The target was the DUF4248 domain-containing protein of Segatella copri: MEKANISSKKEIARLYFPGLDDHQACNGLRRWIKQCVELESKLIQTGYVPKQRSFTPRQLELIFEYLGDPLKV

The starting antibody Fv, numbered sequentially along each chain, was: VH: EVQLLQSGAELVRPGALVKLSCKASGFTITDLDIHWVKQRPEQGLEWFGWIMPEYGDTIYDPKFQGKASITADTSSNTAYLQLSSLTSEDTAVYYCAGYPFGEDPSVYWGQGTSVTVSS VL: DVLMTQTPLSLPVSLGDQASISCRSSQSLVFAKGTNKLEWYLQKPGQSPKLLIYKVSNRASGVPDRFSGSGSGTDFTLKISRVEAEDLGVYYCFQELYYPATFGGGTKLEIK

This is the structural model for those sequences.
Amino acid sequence: MEKANISSKKEIARLYFPGLDDHQACNGLRRWIKQCVELESKLIQTGYVPKQRSFTPRQLELIFEYLGDPLKV
Amino acid sequence: EVQLLQSGAELVRPGALVKLSCKASGFTITDLDIHWVKQRPEQGLEWFGWIMPEYGDTIYDPKFQGKASITADTSSNTAYLQLSSLTSEDTAVYYCAGYPFGEDPSVYWGQGTSVTVSS
Amino acid sequence: DVLMTQTPLSLPVSLGDQASISCRSSQSLVFAKGTNKLEWYLQKPGQSPKLLIYKVSNRASGVPDRFSGSGSGTDFTLKISRVEAEDLGVYYCFQELYYPATFGGGTKLEIK
Repeated sequence: MEKANISSKKEIARLYFPGLDDHQACNGLRRWIKQCVELESKLIQTGYVPKQRSFTPRQLELIFEYLGDPLKV
Repeated sequence: EVQLLQSGAELVRPGALVKLSCKASGFTITDLDIHWVKQRPEQGLEWFGWIMPEYGDTIYDPKFQGKASITADTSSNTAYLQLSSLTSEDTAVYYCAGYPFGEDPSVYWGQGTSVTVSS
Repeated sequence: DVLMTQTPLSLPVSLGDQASISCRSSQSLVFAKGTNKLEWYLQKPGQSPKLLIYKVSNRASGVPDRFSGSGSGTDFTLKISRVEAEDLGVYYCFQELYYPATFGGGTKLEIK
């Protein structure tokens, strides 16, 4: 499955934090974004808000570019 | 000038509940992650949770879920740790540690609060 | 959980000696654009922990240049080139990328 489709924030967060429940995984992802200043800045330019429930394809591209592709081992 | 000031020592009975505070000065608490760390007598450091006060986001070590409740009050610039159903295993010093966001590596530790659970 | 294994557990030295402390993580600590997020703390007797090193090799403000950190991925080292009396205490490595955040078991630096 290509990562081009919009995915829910919960699904993406669980890829980065497979050992956490949905809520905490989302909290962890928000923190990682906040800690990566360049990523957060670019996400904000796309209309990103911290509590949003899903990511656009462009936002996912940025997240994977900066935090790494969680589907690659 | 920048510091986290923790509340005073607690001597409590098993089964009790205690609420510890961690007040920031020199910083607005919403500029920090606040981590909570436990240190049992003569033992190492054990992280058990954090809060991002800006959003109210928390993460707990699963071993401490139900035991610990971490909150923050931005109007008083204070983070709180509530410990419930206390046992002798909870006897420890509890630290809060503040991590500013961004590239500045400064980390600010409170002085610790001693909690003694005495039967 | 990410296991942080420190060696040695106790490190007796004479003043002026070099000291070396190892930390190994069970999982890679690489974050955004290849930066490794590994910290070293010193807890002196009766005090709160204090940050010595962040991002593997960067000294925190006020930390003398006799402290240096190195490593990448899962294998990290803290070195003290000339141990002074004020350096004694317990040293911890720490990661907070993955949850729960975890400390190493600690290394007690003791003056002989």

All structures and outcomes below reflect a model's prediction of the interface, and none was measured in a laboratory.

## Step 1

Heavy H35→L replaced a hydrogen-bond partner of target R31, and light F31→Y altered a ring resting against target W32, C36 and L67. Predicted affinity decreased. The leucine made no stable contact, while the tyrosine bonded to the W32 backbone but left C36.

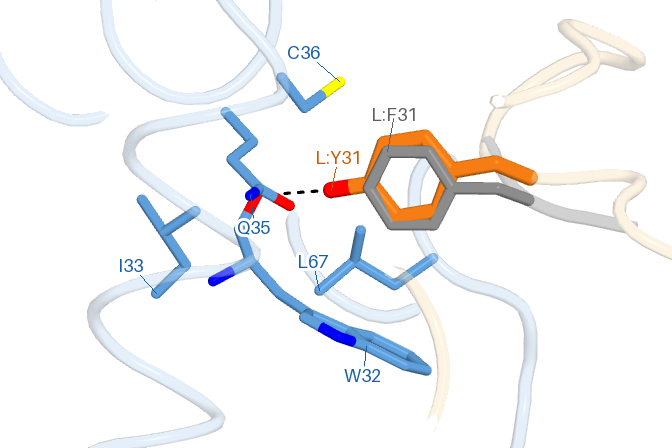
Light F31→Y near target W32, C36 and L67, with the old side chain gray, the new one orange and target residues blue. Each close-up shows one of several predicted models, with close polar atoms joined by dashes; a bond that most other predictions lack is treated as absent in the text.

## Step 2

Again from the starting design, heavy W50→Y changed a contact with target R31, and light L97→D one with target W32. The variant was a far poorer predicted binder. Tyrosine still met R31, but aspartate only grazed W32, suggesting that a small charged group substituted badly for leucine beside that ring.

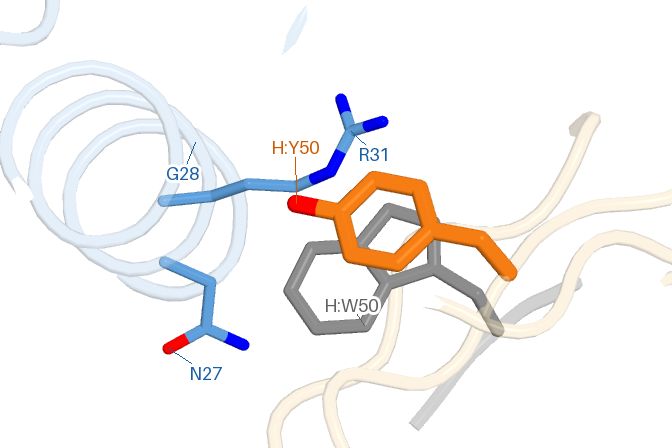
Heavy W50→Y with target N27, G28 and R31.

## Step 3

Heavy Y55→K and light L97→F replaced residues lying against target P50 and W32, respectively. The pair was predicted to destabilize the complex. The lysine sat near target K51, probably repelling it, and phenylalanine, although hydrophobic, scarcely reached W32.

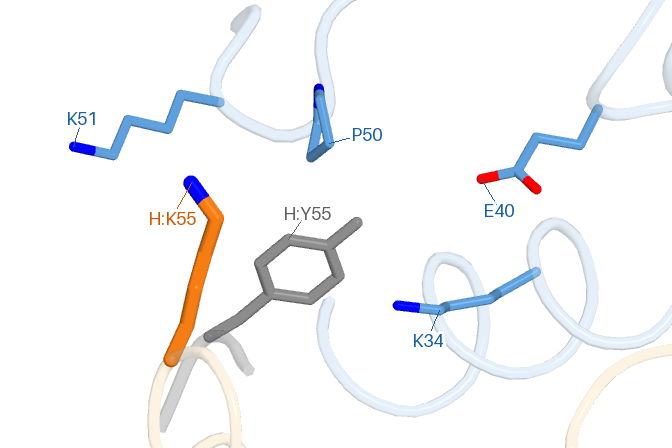
Heavy Y55→K with target P50 and K51.

## Step 4

Heavy D57→T removed salt bridges to target R30 and K51, while light Y99→T removed a ring contacting target F17, L20 and R31. By the model, binding became much less likely. No reliable pose emerged, so lost charge pairing was only a possible cause.

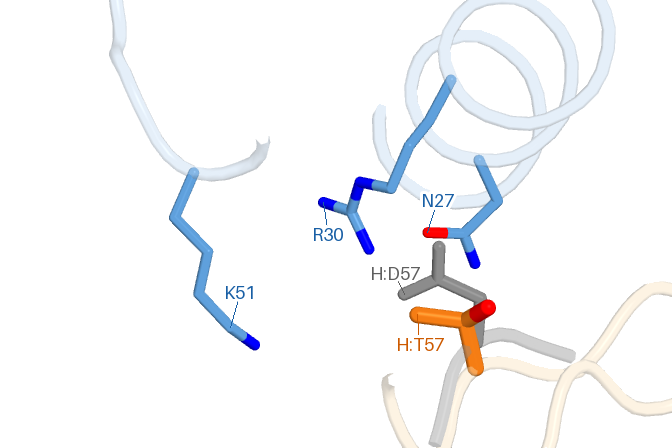
Heavy D57→T with target N27, R30 and K51.

## Step 5

Heavy G102→S altered a residue grazing target V37, and light K37→G removed a hydrogen bond to target Q35. Predicted affinity fell. Serine added no contact, and light E96 and L97 lost backbone bonds to the target, so the lysine may have steadied its surroundings.

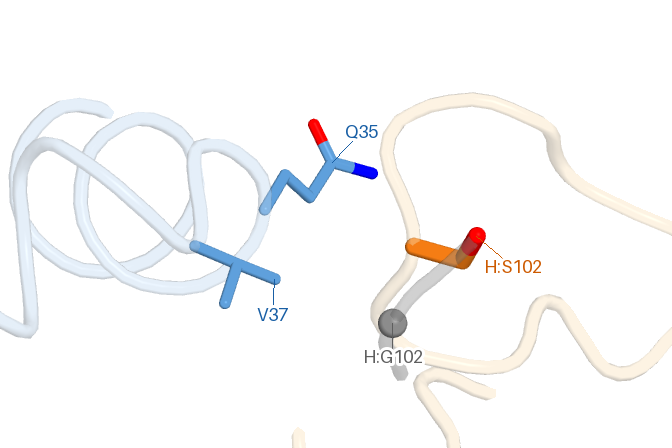
Heavy G102→S with target Q35 and V37.

## Step 6

Heavy W50→M replaced the ring against target R31, and heavy I59→E a side chain touching target Q24 and N27. These changes were predicted to stabilize the complex and were carried forward. Glutamate hydrogen-bonded to N27, methionine had no stable contact, and light E96 and L97 gained bonds to the target. A polar residue plausibly suited N27 better, though neither change was tested alone.

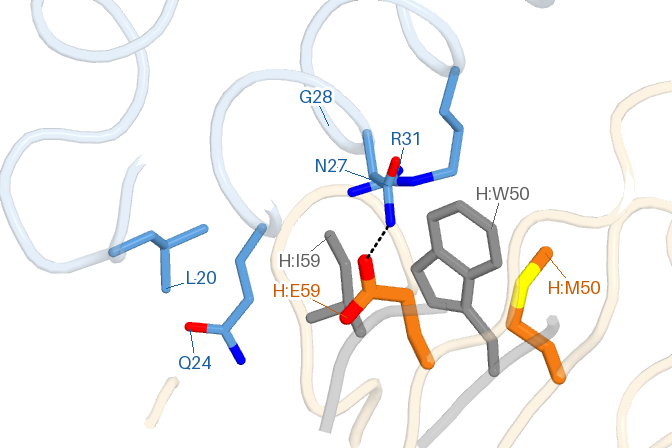
Heavy I59→E and W50→M with target Q24, N27 and R31.

## Step 7

Heavy Y55→V shortened a residue against target R30 and P50, and light A32→W enlarged one skimming target C36, Y66 and L67. Predicted affinity dropped sharply relative to the best design so far. Both new residues made contact, but heavy M52 moved from target R31 and K34 to N27 and R30, perhaps a less favorable arrangement.

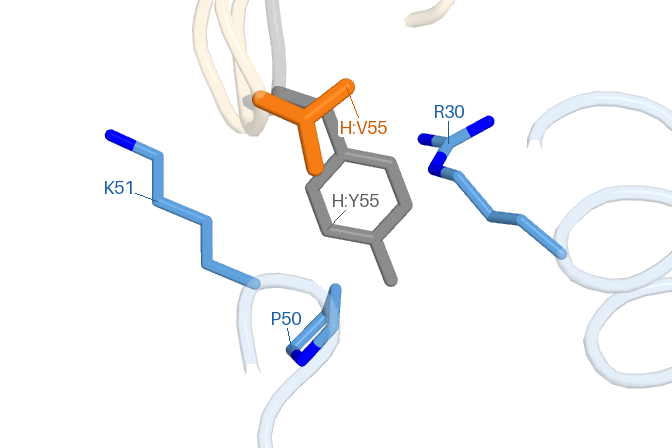
Heavy Y55→V with target R30, P50 and K51, the old binder overlaid on the new pose.

## Step 8

Heavy E54→W and F101→D changed two partners of target K34, the first a salt bridge and the second a packing contact. The result was a poorer predicted binder. Aspartate formed its own bridge to K34 while tryptophan found no lasting partner, so relocating the charge apparently did not compensate.

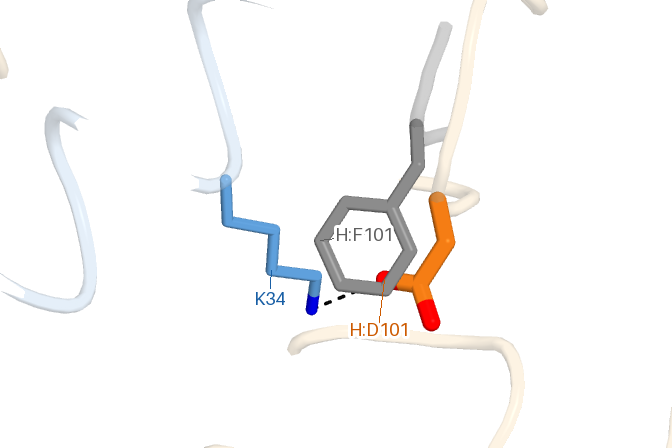
Heavy F101→D with target K34.

## Step 9

Heavy M52→F replaced a side chain lying along target R31 and K34, and light Y99→Q another touching R31. The model judged binding far less likely. It could not place the antibody with confidence, leaving no contacts to explain the result.

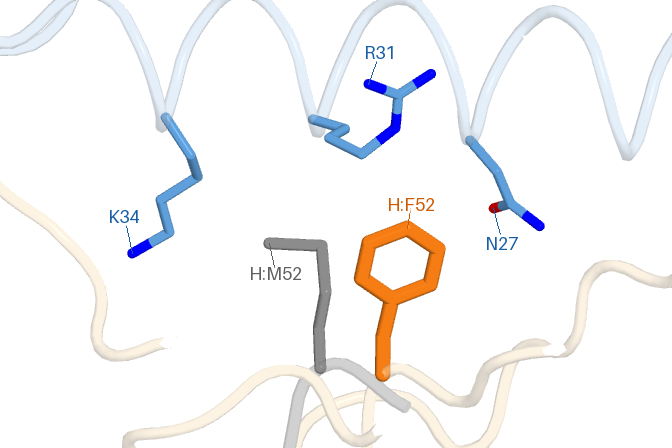
Heavy M52→F with target N27, R31 and K34.

## Step 10

Heavy M52→T shortened the same methionine, while light L97→E changed the leucine that lay against target W32 and made backbone bonds with R31 and W32. Predicted affinity decreased greatly. The pose was uncertain, although a charge beside W32 may have been unfavorable, as in step 2.

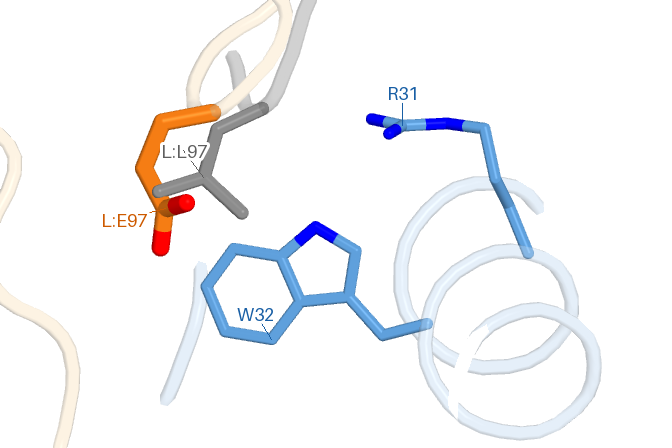
Light L97→E with target R31 and W32, the variant overlaid on the earlier pose.

## Step 11

Heavy E54→Q neutralized the salt-bridge partner of target K34, and light Y99→P removed a ring touching target R31. Predicted affinity increased, and this became the best design so far. Glutamine hydrogen-bonded to K34, proline settled against target F17 and L20, and heavy M50 and E59 now met R31. The compact proline may have suited the hydrophobic patch while leaving room around R31.

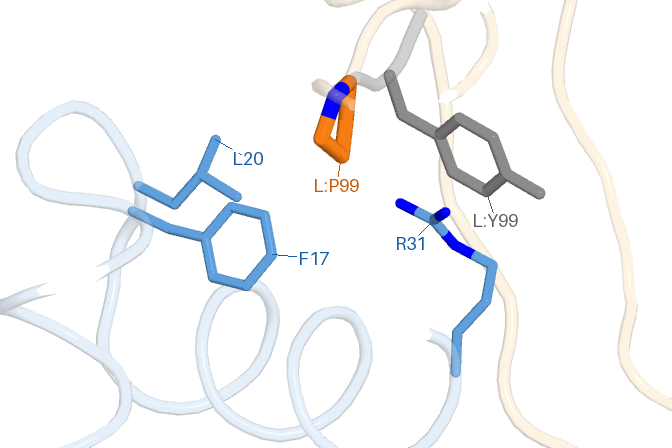
Light Y99→P with target F17, L20 and R31.

## Step 12

Heavy Y55→I and light Y98→E replaced two rings, the first against target R30 and P50, the second against target F17 and W32. Strong destabilization of the complex was predicted. The pose shifted, with isoleucine meeting target P50 and K51 and glutamate hardly reaching the aromatic pair, probably a poor setting for a charge.

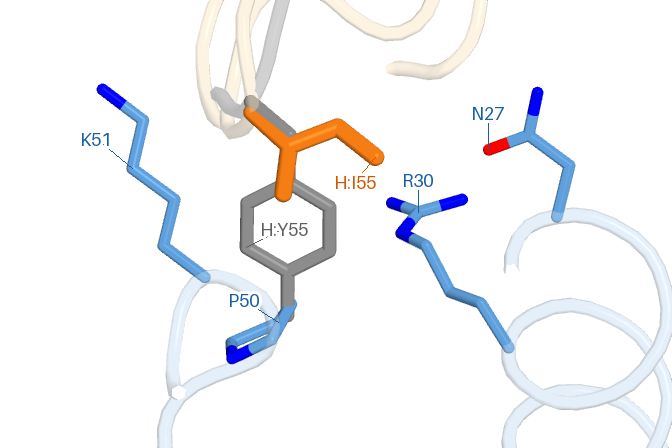
Heavy Y55→I with target R30, P50 and K51, the old binder overlaid on the new pose.

## Step 13

Heavy Y55→R changed that same neighbor of target R30 and P50, and light L97→Y the leucine on target W32. This variant was much less likely to bind, by the model. No dependable pose resulted, though repulsion from nearby basic target residues was conceivable.

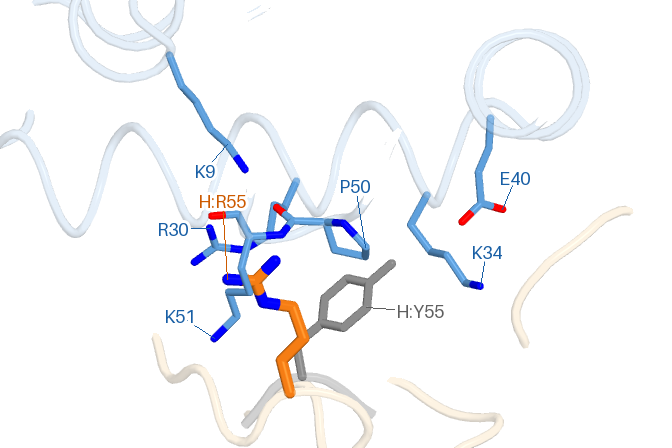
Heavy Y55→R with target R30, P50 and K51, the variant overlaid on the earlier pose.

## Step 14

Light L97→Y, beside target W32, was next paired with heavy T58→S, at a backbone bond to target N27. Predicted affinity fell steeply. Tyrosine retained W32 but lacked leucine's backbone bond to target R31, and serine only brushed N27. Both changes may have disturbed the seating of their loops.

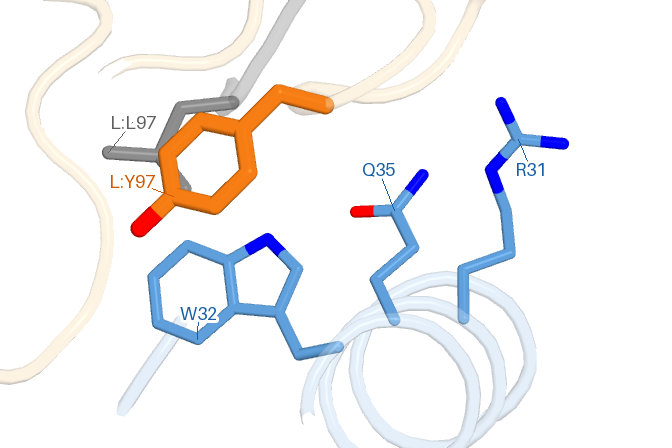
Light L97→Y with target R31, W32 and Q35.

## Step 15

Heavy D57→G and T58→N changed adjacent partners of target N27, the aspartate also bridging to target R30. Together they gave a far poorer predicted binder. Asparagine preserved the backbone bond, whereas glycine lost the bridge and most contact with N27, making the missing aspartate the likelier cause.

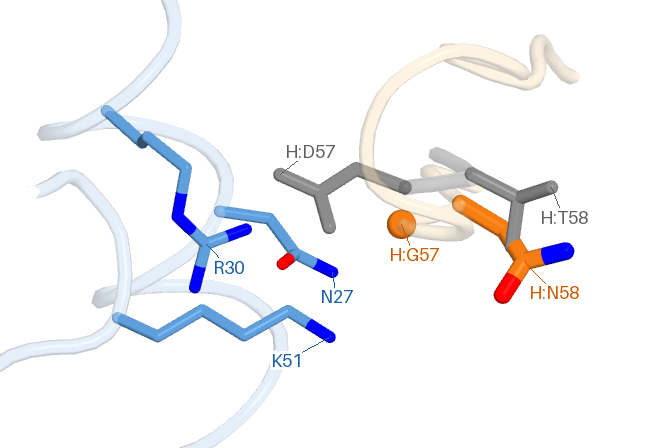
Heavy D57→G and T58→N with target N27, R30 and K51.

## Step 16

Light K37→G removed the bond to target Q35, and light P99→Y restored tyrosine where proline touched target F17 and L20. The changes were predicted to destabilize the complex severely. Glycine held no contact, tyrosine returned to target R31, and heavy M50 and M52 left that arginine as the pose shifted, possibly through crowding.

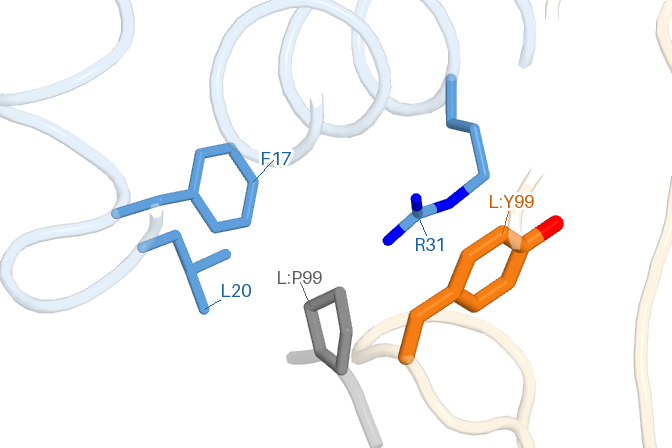
Light P99→Y with target F17, L20 and R31.

## Step 17

Heavy D33→S replaced an acid in marginal contact with target R31 and Q35, and heavy Q54→E recharged the residue hydrogen-bonded to target K34. The variant was a better predicted binder, and both changes were kept. Serine made no persistent contact, the K34 salt bridge returned, and heavy F101 reached Q35. Negative charge seemed more useful at heavy position 54 than at 33.

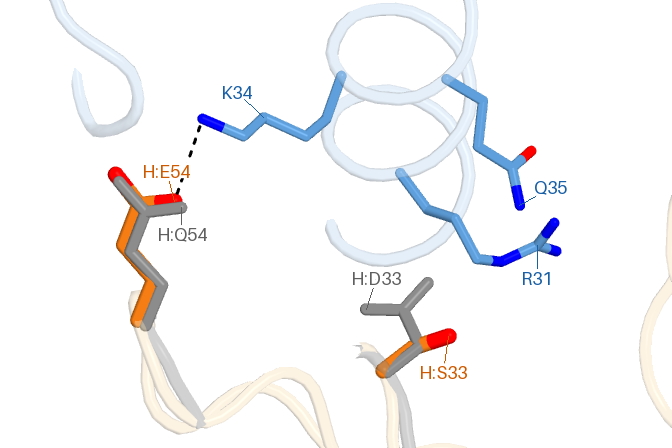
Heavy Q54→E and D33→S with target R31, K34 and Q35.

## Step 18

Heavy M50→W enlarged a residue by then only grazing target R31, and light A32→L one resting on target C36. Predicted affinity decreased substantially. Each new side chain met its partner, but heavy E59 lost its packing against R31, and light F31 left target Q35 and C36. The added bulk probably displaced useful neighbors.

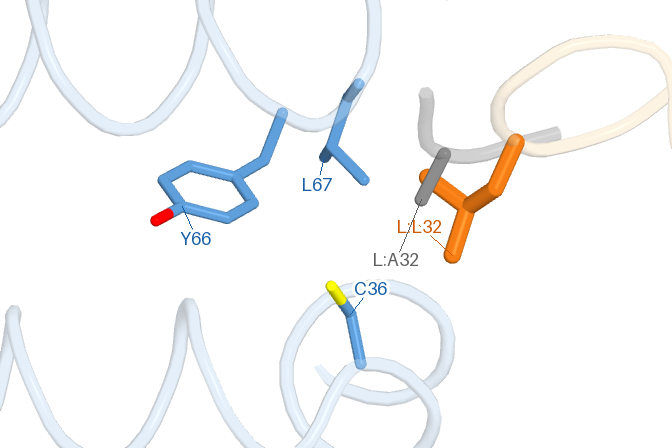
Light A32→L with target C36, Y66 and L67.

## What the predictions favored

The best design overall came from step 17. It carried heavy D33→S, W50→M and I59→E with light Y99→P, had a confidently modelled interface, and was a far better predicted binder than the start.

Its sequence was: VH: EVQLLQSGAELVRPGALVKLSCKASGFTITDLSIHWVKQRPEQGLEWFGMIMPEYGDTEYDPKFQGKASITADTSSNTAYLQLSSLTSEDTAVYYCAGYPFGEDPSVYWGQGTSVTVSS VL: DVLMTQTPLSLPVSLGDQASISCRSSQSLVFAKGTNKLEWYLQKPGQSPKLLIYKVSNRASGVPDRFSGSGSGTDFTLKISRVEAEDLGVYYCFQELYPPATFGGGTKLEIK

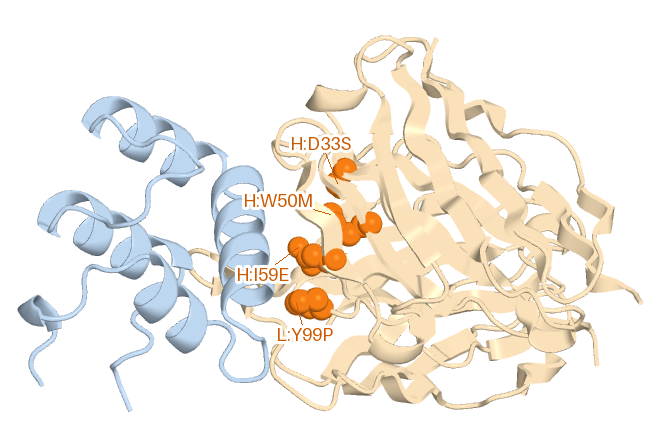
The final complex, with the target pale blue, the binder pale orange and side chains differing from the start shown as orange spheres.

The predictions favored acids placed against the target's basic residues: heavy E54 at K34, heavy D57 at R30 and K51, and heavy E59 and light E96 at R31. Heavy M52, Y55 and F101 supplied packing along that face, and light K37 a hydrogen bond to target Q35. The target's hydrophobic surface, comprising F17, L20, W32, C36 and L67, was best matched by aromatic light F31 and Y98, aliphatic light L97 and compact light P99.

Designs fared worse in the model when they put acids at light 97 or 98, bases at heavy 55 or bulk at light 32, or when they gave up heavy D57 or light K37. Every replacement tried for heavy Y55 or light L97, even a hydrophobic one, accompanied lower predicted affinity, which suggested that shape mattered alongside chemistry. Because all changes came in pairs, these preferences at single positions remained inferences.